The binder covers a largely helical surface of an SRPBCC family protein, formed by two helical stretches, the loops that follow them and a small part of the neighbouring strands. This surface mixes hydrophobic side chains with polar groups and accessible backbone.

Target sequence: MKLSFIINKPANIIFDYLTDMQKFVSVHPVITKINPIENNTYLVYETLKIGFIPISFTYPVTVESNRVEKTITIRATVMRLTNIEMNFIIKEDKAFCIVEETIHFQSPLPLQSIMESIFKKQHRLLFNNIELLP

Starting nanobody (VHH) sequence: QVQLQESGGGLVQPGGSLRLSCAASGFTINDVFMSWVRQAPGEGREWVSSIIKHLGLTYYADSVKGRFTIARDNVKNTLYLLMDSLKSDDTAVYYCARGNGVGIEYVESWGQGTQVTVSS

Predicted complex (target, then binder):
Amino acid sequence: MKLSFIINKPANIIFDYLTDMQKFVSVHPVITKINPIENNTYLVYETLKIGFIPISFTYPVTVESNRVEKTITIRATVMRLTNIEMNFIIKEDKAFCIVEETIHFQSPLPLQSIMESIFKKQHRLLFNNIELLP
Amino acid sequence: QVQLQESGGGLVQPGGSLRLSCAASGFTINDVFMSWVRQAPGEGREWVSSIIKHLGLTYYADSVKGRFTIARDNVKNTLYLLMDSLKSDDTAVYYCARGNGVGIEYVESWGQGTQVTVSS
């Protein structure tokens, strides 16, 4: 799945909010906590609402980035079944940034379209929250 | 069970000050986006202010910027709105809200509201 976002923020601000986990959690719509495990690996705590019913779960995440190239790769394994790789590139324009994202799902379950819908909604909200930063 | 209970509203003269409180239970306010939203008589709800989770950066509507201050106390699990230089246009029911983003469209839970009346 490919996504693209136009964001009226400097590239360094966007990069910082995608790579610093305390910043990331502060703007993420459904992630409630992120604890470091080791090096570039983190334990992520997430609560999704289905209607009014909250469902909470945790999963490991690795974060790799290059500040010069403005690239970020986030890999997650959710419920020990689904591997998710998110690749971000921040492209600067004089007035704004374009964030291009590629998301790859690998799961034995036929949930790809549902997961794509969830991630599209979450990431649209994530970048809206980053753009609204003071 | 998520509960939000506002207090601290009342009648105040123009130029006066009030402090609103919102006691939260069933969740940790530091882990969500918290907002104040107001509704004047006969009008829709207007977003006033938000504080993001963890880092606690604050956002304000242009109509209240410089006069209102949002704050939270993570020990008491309580959200505040400090309102200074109140105007008649600030007369409204003020709601505490939790959500997953900044703005009304991202609100998931609402409090009961507290009335603020600014009149001479």

Residues are numbered sequentially along each chain, not by an antibody scheme. Each step mutates the baseline, meaning the best design so far. All structures, and all reported effects on binding, are computational estimates rather than measurements.

## Step 1: position 52

Threonine is evaluated in place of Ile52 in CDR2, and the predicted verdict is a gain. Isoleucine rests against target Ser26, whereas the smaller threonine only grazes it. The backbones of binder Lys53 and Leu55 now hydrogen-bond to that serine, and binder Leu57 reaches target Tyr17, although binder Tyr106 loses its hydrogen bond to target Asn128. Less bulk may let CDR2 settle closer. Thr52 is carried forward.

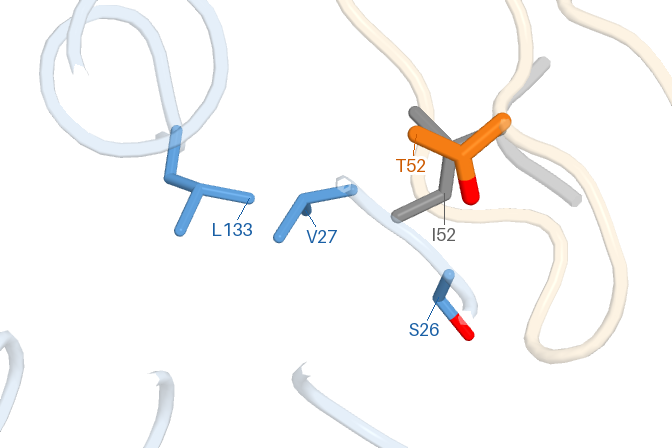
Threonine (orange) in place of Ile52 (gray), with target Ser26, Val27 and Leu133 in blue. Each close-up shows one of several predicted models, with close polar atoms joined by dashes; the text follows the consensus of the predictions, so the two can differ.

## Step 2: positions 31 and 53

With methionine in place of Asp31 and histidine in place of Lys53, binding is predicted to be greatly reduced. Asp31 in CDR1 hardly meets target Thr32, but Lys53 in CDR2 hydrogen-bonds to the backbone of target His28 and Ile31. The mutant cannot be placed reliably on the target. Histidine may lack the reach for those bonds, though the two mutations are not separated.

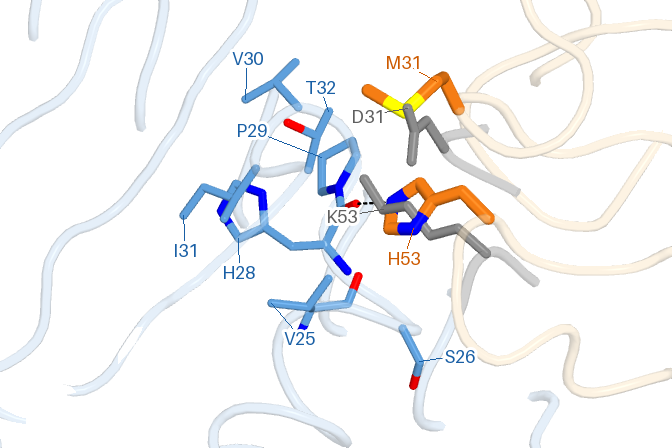
Histidine in place of Lys53 and methionine in place of Asp31, near target Ser26, His28, Ile31 and Thr32.

## Step 3: positions 102 and 106

The mutant with threonine in place of Val102 and phenylalanine in place of Tyr106 looks like a large setback in the prediction. In the baseline, these CDR3 residues lie against target Leu132 and Leu125, respectively. No dependable binding geometry emerges for the mutant. Adding a hydroxyl beside a leucine could be costly, as could removing the tyrosine's.

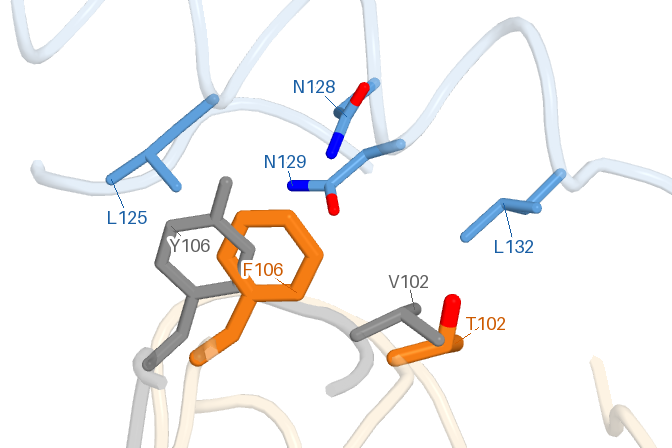
Threonine in place of Val102 and phenylalanine in place of Tyr106, with target Leu125, Asn128, Asn129 and Leu132.

## Step 4: positions 52 and 106

Carrying glutamine in place of Thr52 and tryptophan in place of Tyr106, the binder forms a weaker modelled interaction than the baseline. Tryptophan keeps the contact with target Leu125. Glutamine presses on target Ser26, and the backbone hydrogen bonds and target Tyr17 contact acquired in step 1 disappear. This fits a preference for a small residue at position 52, although tryptophan may share the blame.

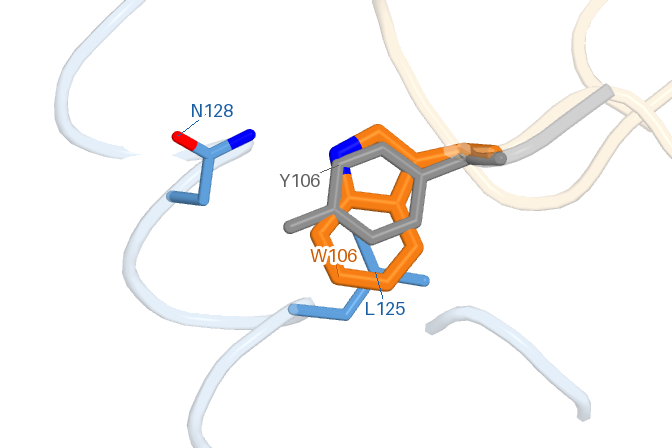
Tryptophan in place of Tyr106, beside target Leu125 and Asn128.

## Step 5: positions 55 and 108

Asparagine in place of Leu55 is evaluated with arginine in place of Glu108, and the computed verdict is a large loss. Leu55 in CDR2 nestles against target Gln22, Lys23 and Ser26, while Glu108 in CDR3 skims target Lys49. The mutant's placement is uncertain. Lost hydrophobic contact and a new positive charge near the lysine are both plausible causes.

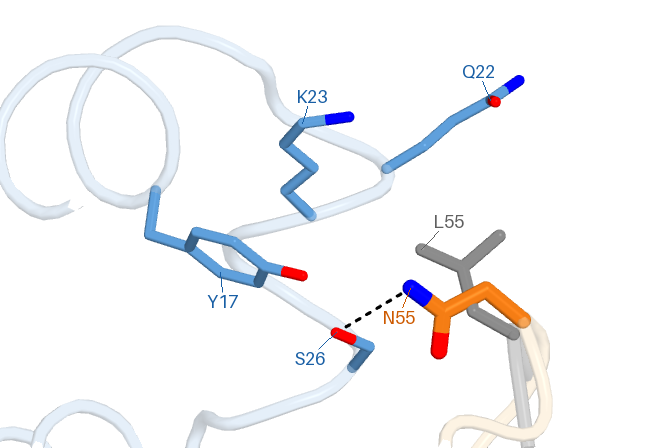
Asparagine in place of Leu55, with target Tyr17, Gln22, Lys23 and Ser26.

## Step 6: position 33

With asparagine in place of Phe33 in CDR1, expected binding falls sharply. The phenyl ring covers target Val27 and Asn129, and without it no convincing complex is obtained. A small polar amide probably cannot replace that broad nonpolar surface.

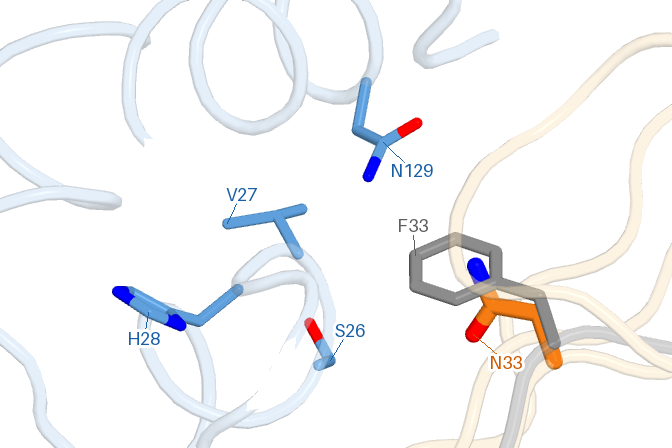
Asparagine in place of Phe33, with target Ser26, Val27, His28 and Asn129.

## Step 7: positions 57 and 98

The mutant with glutamine in place of Leu57 and lysine in place of Arg98 looks like an improvement in the model. Leu57 in CDR2 contacts target Tyr17 and Leu133. Glutamine keeps the latter contact and hydrogen-bonds to target Tyr17 and Ser26, although the backbone bonds from binder Lys53 and Leu55 to that serine are lost. Position 98 in CDR3 remains a positive charge near target Lys49. Pairing an amide with two hydroxyls is the likelier explanation, but it is not isolated. Both mutations are carried forward.

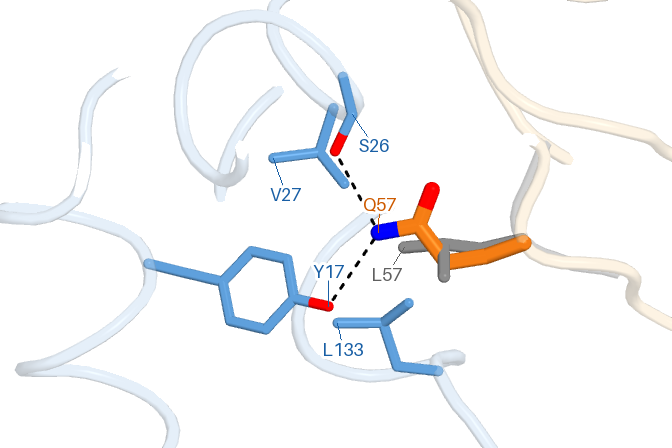
Glutamine in place of Leu57, with target Tyr17, Ser26, Val27 and Leu133.

## Step 8: position 55

Carrying isoleucine in place of Leu55, the binder is predicted to interact far more weakly than the baseline. Both isomers contact target Gln22, Lys23 and Ser26. Nearby, binder Gln57 gains contact with target Pro134 and loses its hydrogen bond to target Ser26. Branching next to the backbone may disturb the loop, but these modest changes do not fully explain the loss.

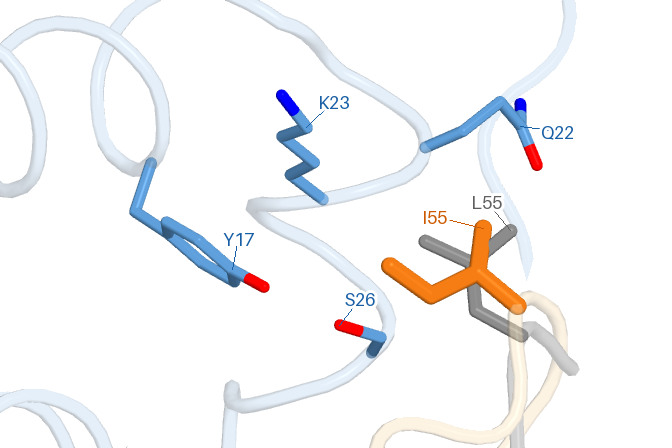
Isoleucine in place of Leu55, with target Tyr17, Gln22, Lys23 and Ser26.

## Step 9: position 59

Tryptophan is evaluated in place of Tyr59 in CDR2, and the predicted verdict is a heavy loss. Tyrosine lies on target Leu132 and Leu133 and hydrogen-bonds to the backbone of target Asn129. Tryptophan keeps both leucines and adds target Pro134, but bonds to the backbone of target Leu132 instead. Tyrosine's particular fit seems to matter more than added surface.

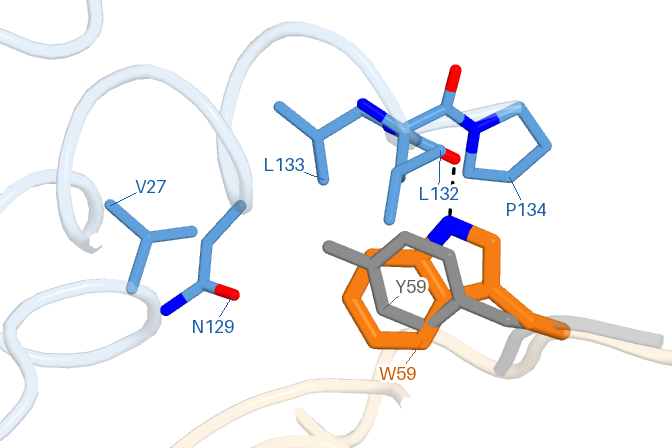
Tryptophan in place of Tyr59, with target Asn129, Leu132, Leu133 and Pro134.

## Step 10: positions 101 and 106

With asparagine in place of Gly101 and tryptophan in place of Tyr106, both in CDR3, computed binding is reduced. Glycine only brushes target Leu125 and Asn129, whereas asparagine sits against the leucine. Tryptophan retains tyrosine's contact with that leucine and adds target Lys121. The extra contacts do not explain the decline; the loop may need glycine's flexibility or tolerate the larger ring poorly.

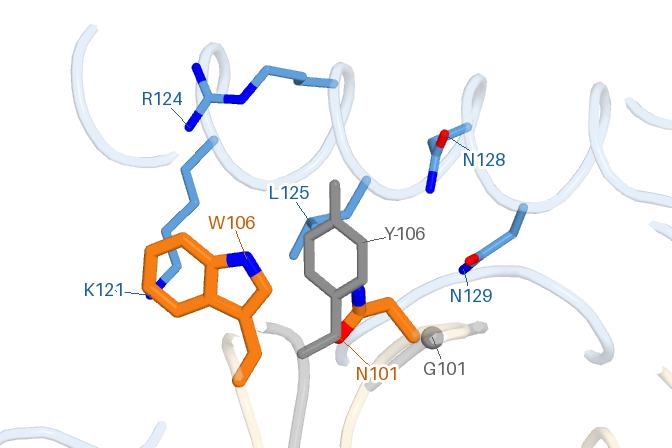
Tryptophan in place of Tyr106 and asparagine in place of Gly101, near target Lys121, Leu125 and Asn129.

## Step 11: positions 53 and 102

The mutant with asparagine in place of both Lys53 and Val102 looks, by computation, like a major setback. Lysine's bonds to the backbone of target His28 and Ile31 and valine's contact with target Leu132 are both at stake, and the mutant finds no well-defined position. Asparagine may be too short for the first role or too polar for the second, consistent with steps 2 and 3.

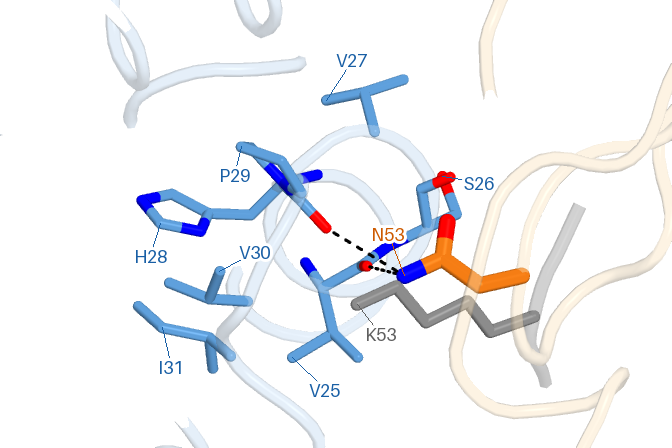
Asparagine in place of Lys53, with target Val25 through Ile31.

## Step 12: position 33

Carrying asparagine in place of Phe33, now alongside Gln57 and Lys98, the binder forms a far weaker predicted interaction than the baseline. As in step 6, removing the ring from target Val27 and Asn129 leaves no trustworthy complex. The intervening mutations apparently do not compensate.

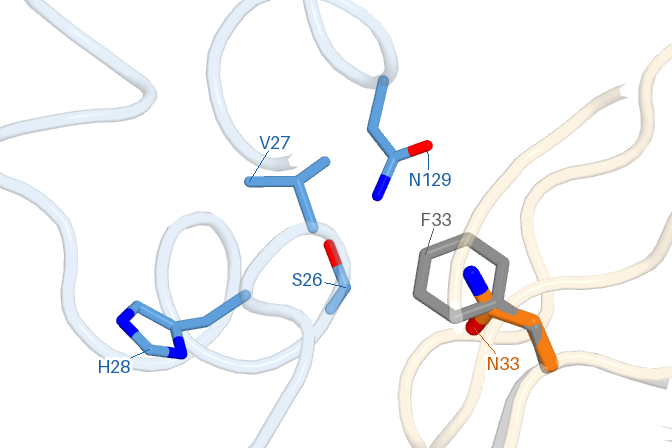
Asparagine in place of Phe33, beside target Ser26, Val27, His28 and Asn129.

## Step 13: positions 54 and 55

Glycine in place of His54 is evaluated with valine in place of Leu55, and the modelled verdict is a large loss. His54 in CDR2 contacts target Val25 and hydrogen-bonds to the backbone of target Thr32, while Leu55 covers target Gln22, Lys23 and Ser26. The mutant's orientation is unresolved. Shortening both side chains probably strips away too much of the loop's contact surface.

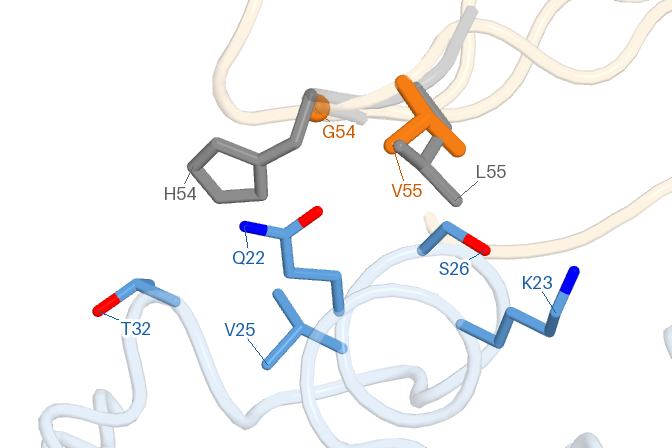
Valine in place of Leu55 and glycine in place of His54, with target Gln22, Lys23, Val25, Ser26 and Thr32.

## Step 14: position 100

With glutamine in place of Asn100 in CDR3, binding is expected to be enhanced. Both residues contact target Pro29 and hydrogen-bond through their backbone to target Asn129, but glutamine, one methylene longer, also reaches target Val30. Binder Lys98 is also no longer close to target Lys49. Better packing and less repulsion may both contribute. Gln100 is carried forward.

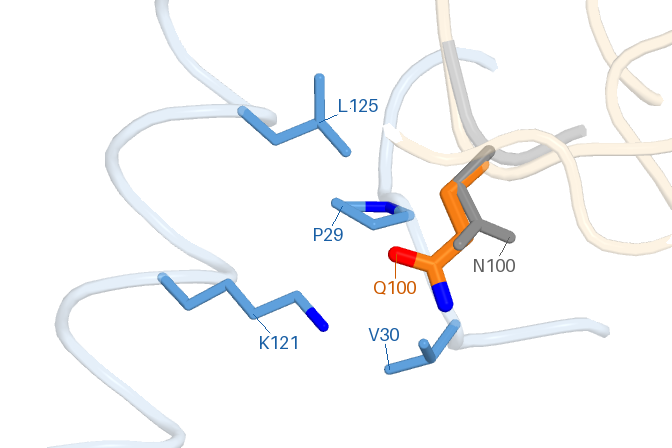
Glutamine in place of Asn100, with target Pro29, Val30, Lys121 and Leu125.

## Step 15: positions 57 and 100

The mutant with leucine in place of Gln57 and asparagine in place of Gln100 looks much worse in the prediction. Leucine touches target Tyr17 and Leu133 but cannot make glutamine's hydrogen bonds. Asparagine gives up target Val30 and the backbone bond to target Asn129. Binder Thr52 loses contact with target Ser26, and binder Lys98 again approaches target Lys49. Restored backbone bonds from binder Lys53 and Leu55 to the serine seem insufficient compensation.

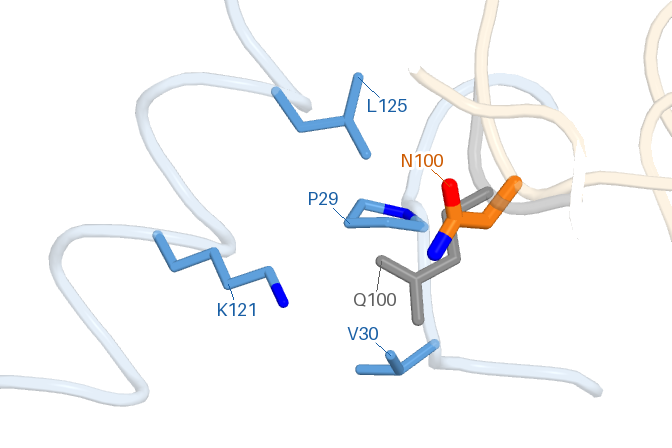
Asparagine in place of Gln100, with target Pro29, Val30, Lys121 and Leu125.

## The resulting design and the target's preferences

The best design comes from step 14 and carries Thr52, Gln57, Lys98 and Gln100. It is predicted to be far better than the start, with a confidently modelled interface.

Final sequence: QVQLQESGGGLVQPGGSLRLSCAASGFTINDVFMSWVRQAPGEGREWVSSITKHLGQTYYADSVKGRFTIARDNVKNTLYLLMDSLKSDDTAVYYCAKGQGVGIEYVESWGQGTQVTVSS

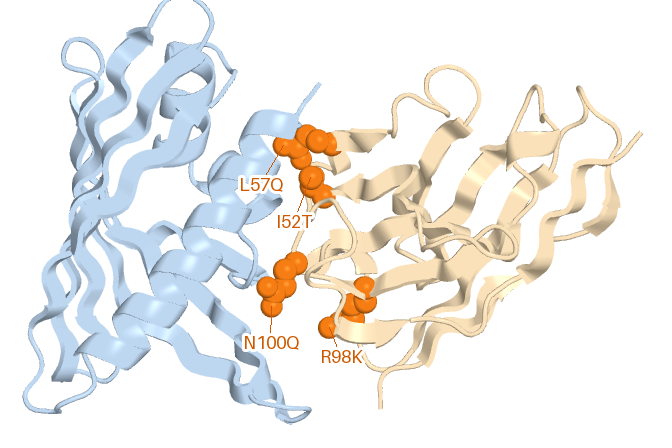
The final complex, with the target pale blue, the binder pale orange and side chains that differ from the start as orange spheres.

The predictions favor a CDR2 fitted closely around target Ser26: a small threonine at binder position 52, leucine at 55 against the helix, and probably glutamine at 57 to pair with target Tyr17 and Ser26. Binder Lys53 and His54 bond to the target backbone at His28, Ile31 and Thr32, though neither is mutated alone.

Elsewhere, they favor binder Phe33 over target Val27 and Asn129, and binder Tyr59 against target Leu132 and Leu133. In CDR3, Gln100 reaches target Pro29 and Val30, while binder Val102 and Tyr106 cover target Leu132 and Leu125, respectively.

The clearest mutations to avoid are asparagine at 33, isoleucine at 55 and tryptophan at 59. Paired mutations also argue, less directly, against shorter residues at 53 to 55, polar residues at 102 and extra bulk at 52, 101 or 106. On this surface, additional contact alone does not ensure better predicted binding.